The target was a HAD family phosphatase from a Phycisphaerales bacterium, possibly a single domain of the protein.

Target sequence: MSGHGEGGWGGRGEIRAVVFDLGGVVVKICRSWKEACAAAGEPFHEIAMSPEVLAARKALVRRFEVDAMGEAEFFEAVAGTTGGLYSAEQFRRIHEAWILAEYPGVAGLIDELHDAGVTTGVLSNTNACHWRQLAPHASIAGHKAKFATPAKVRHLHASHLLKLAKPERAIYDEFARLVSLSPGSLLFFDDLEENVHGARGAGWKAEQVDHTGDTAAQMRGHLRTHGVL

Starting nanobody, numbered sequentially like the target: QVQLQESGGGLVQPGGSLRLSCSASGSTDDIKLMGWYRQALGKQRELVANILTDGNTDYIDSVKGRFTISRDNAKNMVYLQMNSLKPEDTAVYFCNAKERWYIFAWGRDDYWGQGTQVTVSS

Co-folded model of the target and the binder:
């Protein structure tokens, strides 16, 4: 493990880890309430969007995203912000339907990176409910994630487990610490500009991905530019 | 839910300076990235500079060393100090704010101000 420590990081600018966001990079997600209702087979109703209701709803999501709120409590509270248009169970079904599919080619890209001696990770703003679809749950016998690609990486991390969220500096610092790599050897892909800028501010390399296109092809292009592939 | 108001534009000679200000009001707790874009006549809008809540900045190459973006989180203000202005900097400058994206957020990726004109000419 430490046999090359004397050379240190002799490849200044050399990428040792490629880190992926999930939504808009590895998995396709809903982009509107209407789309999510359709994906869940639930009726679409316009839900309240006043500043006060939006602020309340966002606060609940933020708490759930960092595990500051239990799942049952979250769905009861967030459904309550809809003025009775949706029950907690309907809201849960819509939320569970939010992750639609995997982007093609990302699983193969991860394999190529591993074959090239580059480790991989995931760093996602997510929650315990979605995480059951994205990662194996060690405490539940026989559990399998619905989407297999995220667990192909070697370092699988999420906001609700770290109790930190992108684009805050601390989540990037914590990831780098957990993988024991210098920030300058990490290359991050995210579809949100603020998360890319946050990673760069923490000393990582980072590139934005256009979620409406072929994300694997875009990442391959960036990887070639960075000399990884 | 977030409103942006720019000020500070005007007419200036080449080599001069201007300071743009952007005031953010409303539900600003989720605004993590703010910045300035500009649009010259007949051109597409382009990023000039961005700043995160922790003060981390980014600039396009053509303004590095001449422009400085800063923010005052307590006042919800973002500033663009523009020095050594050139005729090529002539544009309408727009303040932009990007919310952290959340599941269930509807139809908004960005907030924009109305723009303030900067004209650099002799």
């Amino acid at each position: 493990m430490s046999g090359h420590g004397e050379g240190g990081w002799g490849g200044r600018g050399e990428i040792r880890a490629v880190v992926f966001d999930l939504g808009g990079v590895v998995v396709k997600i809903c982009r509107s309430w209407k789309e999510a209702c359709a994906a869940a087979g639930e009726p679409f109703h316009e839900i309240a969007m006043s500043p006060e209701v939006l602020a309340a709803r966002k606060a609940l999501v933020r708490r759930f995203e960092v595990d500051a709120m239990g799942e049952a409590e979250f769905f009861e509270a967030v459904a309550g912000t809809t003025g009775g248009l949706y029950s907690a169970e309907q809201f849960r079904r819509i939320h569970e339907a939010w992750i639609l599919a995997e982007y093609p080619g990302v699983a193969g890209l991860i394999d190529e990176l591993h074959d090239a001696g580059v480790t991989t990770g995931v760093l996602s703003n997510t929650n315990a409910c979605h995480w059951r679809q994205l990662a194996p749950h060690a405490s539940i016998a026989g559990h399998k994630a619905k989407f297999a690609t995220p667990a192909k990486v070697r370092h699988l991390h999420a906001s609700h487990l770290l109790k930190l969220a992108k684009p805050e500096r601390a989540i990037y610092d914590e990831f780098a610490r957990l993988v024991s790599l210098s920030p300058g050897s990490l290359l991050f892909f995210d579809d949100l500009e603020e998360n890319v800028h946050g990673a760069r501010g923490a000393g990582w390399k980072a590139e934005q991905v256009d979620h409406t296109g072929d994300t694997a092809a875009q990442m391959r292009g960036h990887l070639r530019t960075h000399g990884v592939l | 839910q977030v409103q942006l108001q720019e000020s500070g534009g005007g007419l200036v000679q080449p080599g001069g300076s201007l300071r743009l200000s952007c005031s953010a009001s409303g539900s600003t707790d989720d605004i993590k990235l703010m910045g300035w874009y500009r649009q010259a006549l007949g051109k597409q809008r382009e990023l000039v500079a961005n700043i995160l809540t922790d003060g981390n900045t980014d600039y396009i190459d053509s303004v590095k060393g001449r422009f400085t973006i800063s923010r005052d989180n307590a006042k919800n203000m973002v500033y663009l100090q523009m020095n050594s202005l050139k005729p090529e900097d002539t544009a309408v400058y727009f303040c932009n704010a990007k919310e952290r994206w959340y599941i269930f957020a509807w139809g908004r990726d960005d907030y924009w101000g109305q723009g303030t004109q900067v004209t650099v000419s002799s």

All structures and outcomes here were computed, and none was tested by experiment.

The first candidate carried D58E in the nanobody's CDR2 and K98R in CDR3, and it came out ahead in the prediction. D58 had rested against the target's H197. The longer glutamate kept that contact and reached target R200 in a salt bridge, despite lying near the like charge of target E193. R98 paired with E193, which the lysine had only grazed. Either charge pair could have helped, and this candidate became the running best.

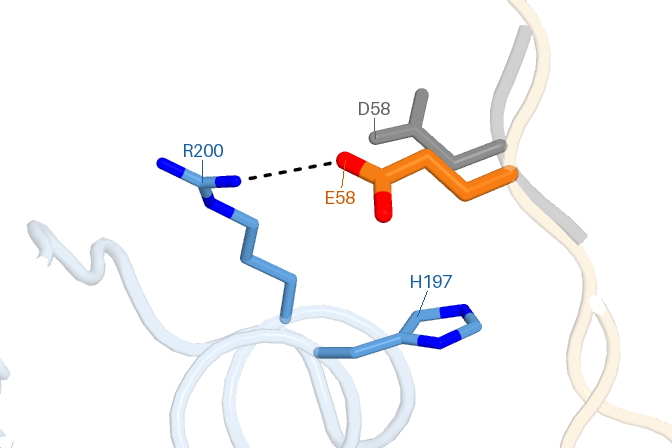
D58E beside target H197 and R200, with the old side chain gray, the new one orange and target residues blue. Each close-up shows one of several predicted models, with close polar atoms joined by dashes; the text follows the consensus of the predictions, so the two can differ.

With W101L and F104P in CDR3, the predicted effect was negative. Leucine retained the tryptophan's contacts with target L192 and E194 but lost I29 and R31. F104 had sat among the target's V61, F74, H95 and W98, with a backbone hydrogen bond to R57, whereas proline lay against I29 and R31 instead. Leaving that largely hydrophobic pocket was a plausible cost, and neither substitution was kept.

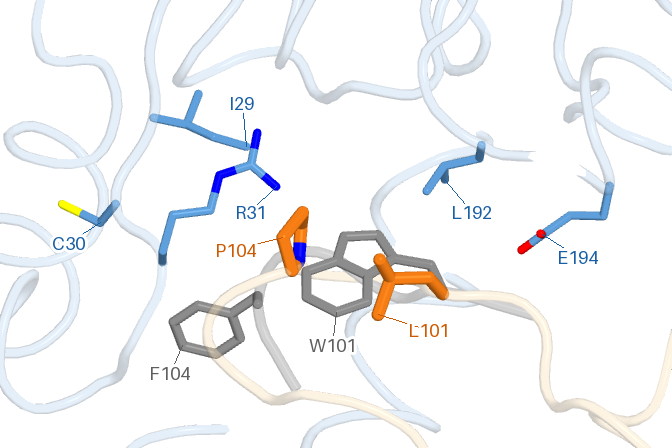
F104P and W101L near target I29, R31, L192 and E194, with the old binder laid onto the new pose.

The candidate combining D30I in CDR1 with F104V fell far behind in the prediction. D30 had formed a salt bridge with target R62, which isoleucine cannot do, and valine is much smaller than the pocket-filling phenylalanine. The complex could not be modelled with confidence, so the new contacts were unknown. Both substitutions were dropped.

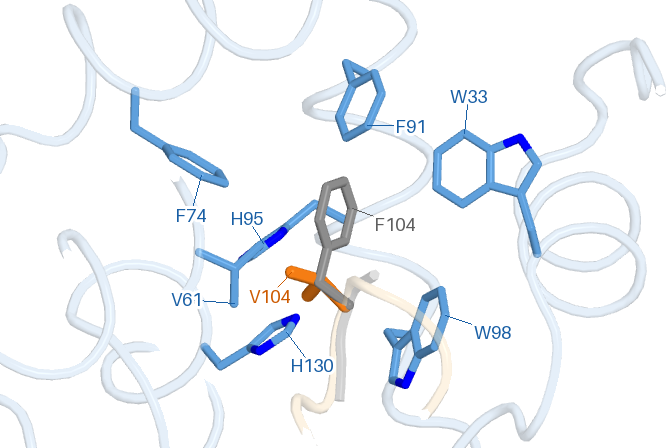
F104V with target W33, V61, F74, F91, H95, W98 and H130.

L33Y in CDR1, together with E58L, had a negative predicted effect. Tyrosine preserved the leucine's contact with target E194 and added a hydrogen bond to H197, while L58 touched target H197 and R200 but could form no salt bridge. The binder's N50 also lost its hydrogen bond to target E193, and its L52 lost contact with H197. The new bond apparently did not repay these losses, and the running best stood.

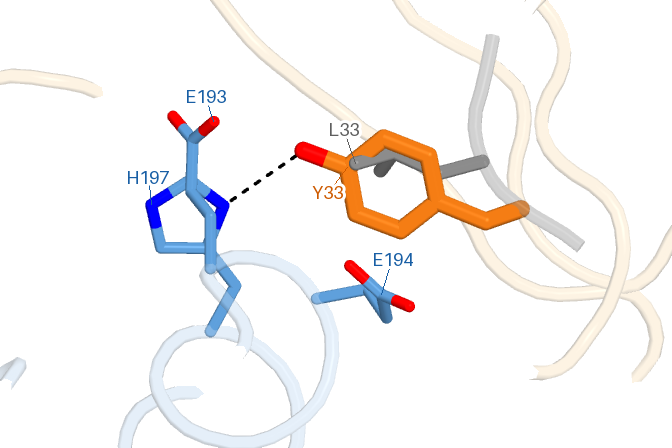
L33Y beside target E193, E194 and H197.

E58R and the CDR3 substitution Y102F left the prediction about level. Reversing the charge at 58 exchanged partners: arginine paired with target E193 and now had R200 as its like-charged neighbor. F102 lay against target K58, V61 and R62 just as the tyrosine had. This suggested that the hydroxyl was dispensable and that either charge could serve at 58, although opposing effects might have cancelled. The pair was not adopted.

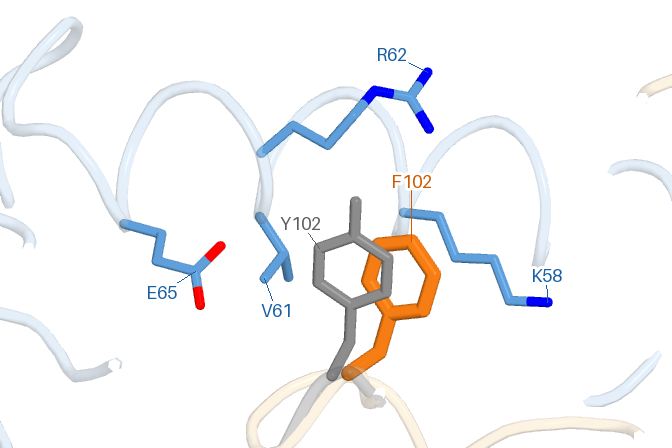
Y102F against target K58, V61, R62 and E65.

K32V in CDR1 and N56S in CDR2 together came out ahead in the prediction. K32 had touched target P167 and formed a salt bridge with E168, while valine settled against E194. N56 had contacted target G201 and hydrogen-bonded to the backbone of H197, but serine only brushed them. These losses did not readily explain the gain, though smaller side chains may have let the loops fit more comfortably. This became the running best.

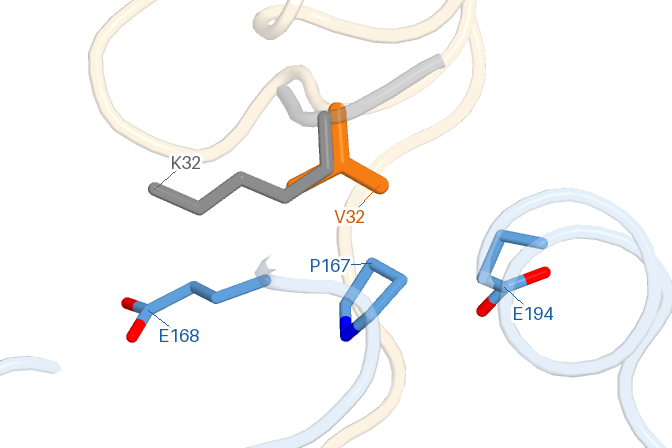
K32V near target P167, E168 and E194.

The predicted effect of W101Y and W106G, both in CDR3, was positive. Tyrosine covered target I29 and L192 as the tryptophan had. Glycine gave up the contacts of W106 with target W33 and R57, yet the binder's F104 now met R57 and bonded to it through the backbone, and its I103 reached target I29. Removing a bulky ring perhaps let the loop seat itself better. Both substitutions were carried forward.

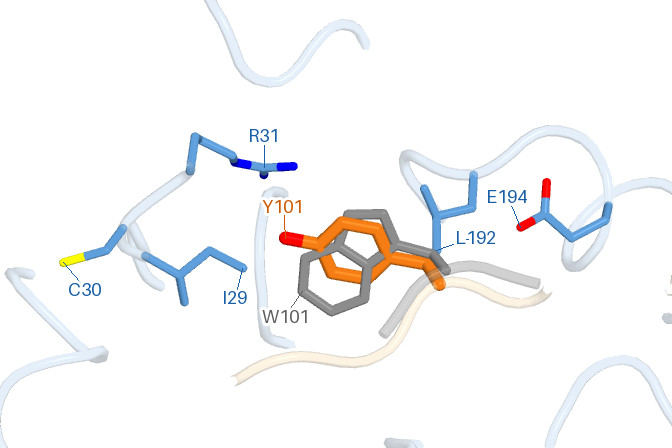
W101Y with target I29, C30, R31, L192 and E194.

T57A, alone in CDR2, moved ahead in the prediction and joined the running best. Threonine and alanine each made only glancing contact with target H197, so the contacts offered no explanation.

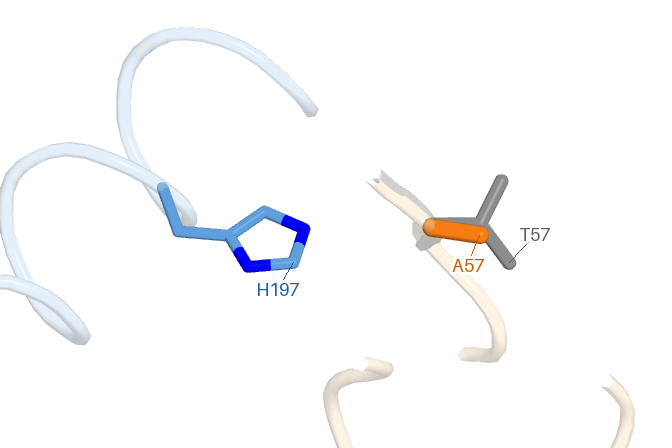
T57A near target H197.

Another lone CDR2 substitution, I51L, came out behind in the prediction and was set aside. Both isomers merely skimmed target H197. Farther away, the binder's E99 gained contact with target K58, and its A105 lost a backbone hydrogen bond to target R57. Any influence of position 51 was probably indirect.

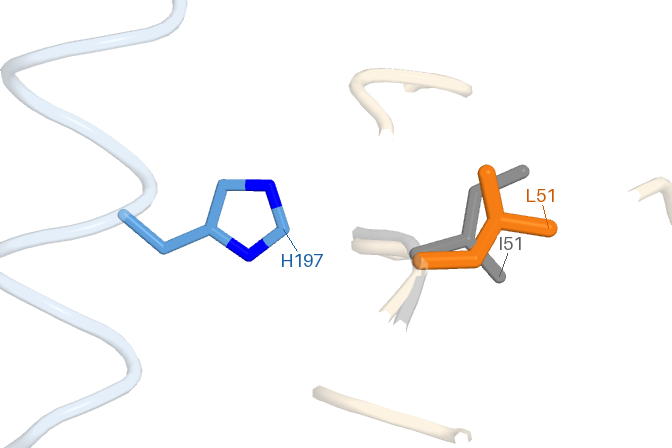
I51L near target H197.

For L33H with the CDR3 substitution A105Y, the predicted effect was negative. Histidine kept the contact with target E194, added E193 and hydrogen-bonded to H197. Tyrosine reached target L54 as well as K58 but lacked the alanine's backbone bond to R57. Elsewhere in CDR3, R98 lost a salt bridge with target E194, R100 its bond to the backbone of target K166, and F104 its contact with target W33. The larger rings may have unsettled the loop, and neither was retained.

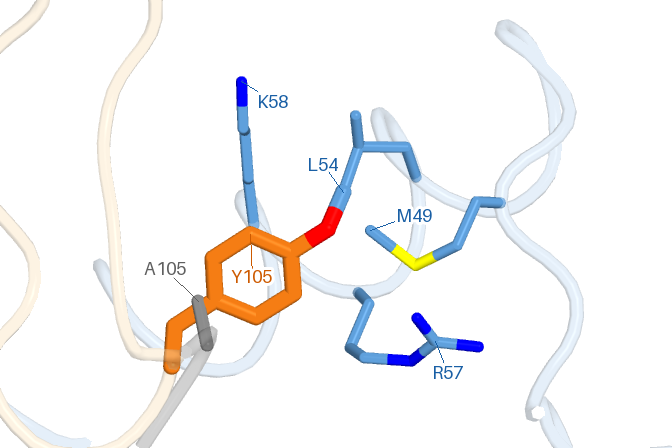
A105Y beside target M49, L54, R57 and K58.

A57S and E58Y in CDR2 put the next candidate behind in the prediction. Serine, like alanine, scarcely met target H197. Y58 lay against H197 and bonded to it through the backbone, but the salt bridge to target R200 disappeared, as did that between binder R98 and target E194. As with leucine earlier, removing the charge at 58 may have been costly. The running best was unchanged.

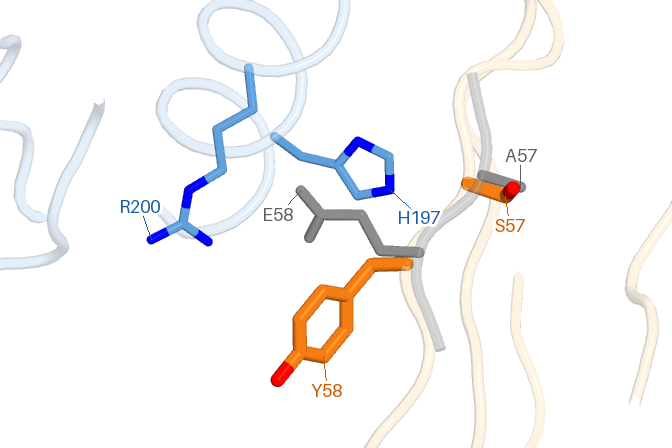
E58Y and A57S near target H197 and R200.

N50Y in CDR2 and G106F had a large negative predicted effect and were discarded. N50 had hydrogen-bonded to both target E193 and H197, whereas tyrosine held only H197. Phenylalanine pressed against target W33, M49 and L54, at a position where glycine had made only faint contacts. Meanwhile binder V32 left target E194, and binder S56 and F104 lost backbone bonds to target H197 and R57. Added bulk at either site could have displaced neighboring parts of the binder.

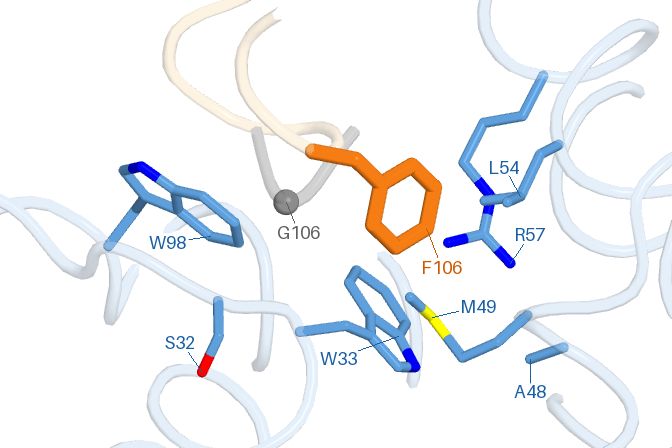
G106F among target S32, W33, A48, M49, L54, R57 and W98.

V32H by itself came out behind in the prediction. In the running best, valine touched both target P167 and E194. Histidine kept only P167, and binder R98 lost its salt bridge to E194. The larger, more polar ring seemed a poorer fit, so valine stayed.

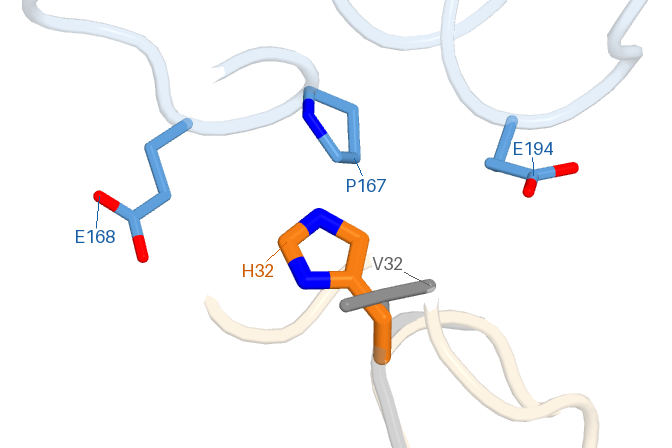
V32H beside target P167, E168 and E194.

Pairing V32S with L52I in CDR2 also gave a negative predicted effect. Serine lost target P167 and hardly reached E194, while isoleucine kept the leucine's contact with target H197 but exchanged P167 for E194. Binder L33 shifted from target E194 to E193, and the S56 backbone bond and the bridge from R98 to E194 were lost. Uncovering the nonpolar ring of P167 was a possible cause, and the pair was not kept.

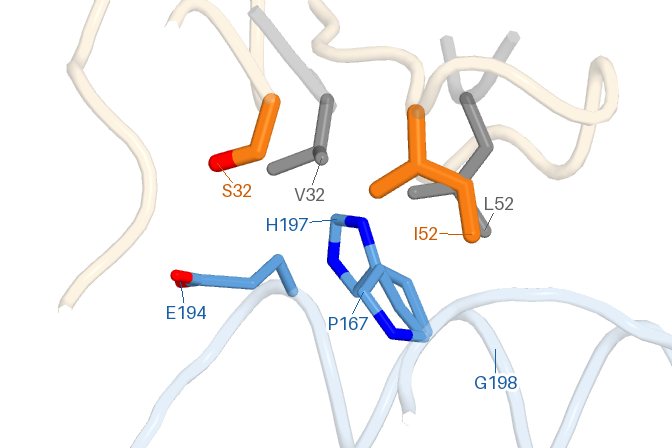
L52I and V32S near target P167, E194, H197 and G198.

The candidate with V32I and S56M trailed the running best in the prediction. Isoleucine reproduced the valine's contacts with target P167 and E194. Methionine lay against target G201 but lacked the serine's backbone bond to H197. That made position 56 the more visible suspect, though the extra bulk at 32 could have contributed. Both were left out.

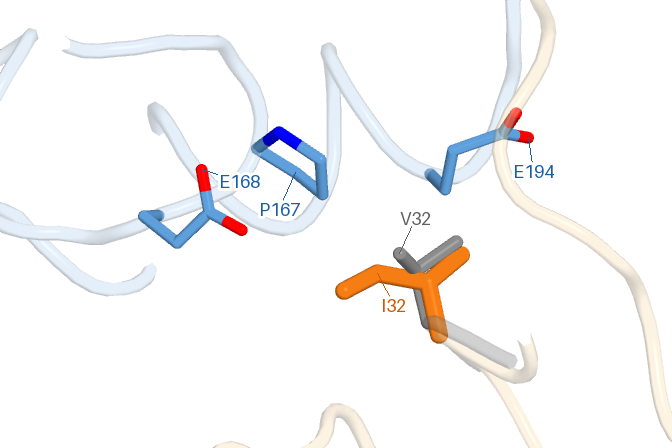
V32I beside target P167, E168 and E194.

I103W and A105I in CDR3 came out behind in the prediction. I103 had touched target I29, W98 and H130 and made a backbone bond to W98, while tryptophan kept only the nonpolar contact with W98. I105 still met target K58, but the backbone bonds from binder positions 104 and 105 to target R57 vanished. The binder's R98 and R100 also lost their links to target E194 and K166. A new hydrogen bond from binder Y101 to target R31 apparently could not offset the poorer seating, and the running best remained.

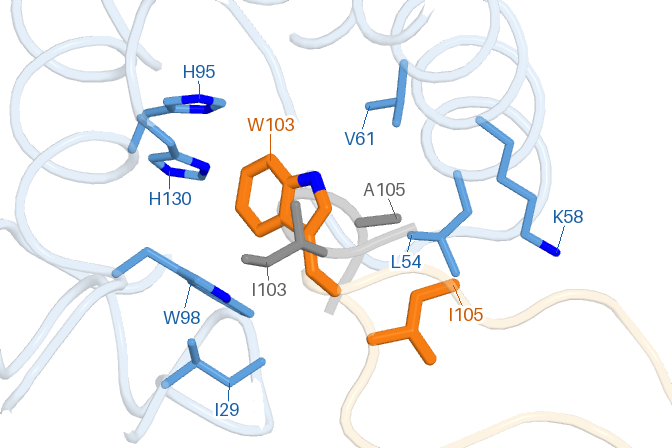
I103W and A105I with target I29, L54, K58, V61, H95, W98 and H130.

The best design overall was the candidate completed by T57A, which also carried K32V, N56S, D58E, K98R, W101Y and W106G. It came out far ahead of the starting nanobody in the prediction, with a confidently modelled interface.

Final sequence: QVQLQESGGGLVQPGGSLRLSCSASGSTDDIVLMGWYRQALGKQRELVANILTDGSAEYIDSVKGRFTISRDNAKNMVYLQMNSLKPEDTAVYFCNARERYYIFAGGRDDYWGQGTQVTVSS

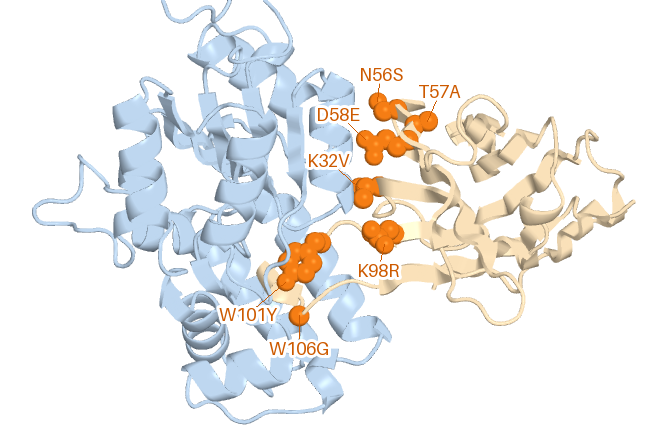
The whole final complex, with the target pale blue, the binder pale orange and side chains that differ from the start as orange spheres.

Against this target, the predictions favored a CDR3 anchored by F104 in the pocket lined by the target's W33, V61, F74, V78, F91, I94, H95 and W98. Around that anchor they favored aromatic rings at binder positions 101 and 102, isoleucine at 103, and small residues at 105 and 106, which appeared to leave room for backbone bonds to target R57.

On the polar surface, the favored design paired binder R98 and R108 with target E194, R98 also with E193, D30 with R62, and E99 with K58. Binder position 58 did best with a long charged side chain, such as glutamate facing target R200. Around target P167, E193, E194 and H197, the predictions preferred the binder's aliphatic V32, L33 and L52, its hydrogen-bonding N50, and small residues at 56 and 57, with I51 left in place.

The predictions disfavored candidates that shrank F104, removed the charge at 58, or put bulkier residues at 33, 50, 56, 103, 105 or 106. Because these substitutions came in pairs, their individual costs remained uncertain, but new contacts repeatedly failed to pay when established salt bridges and hydrogen bonds were lost.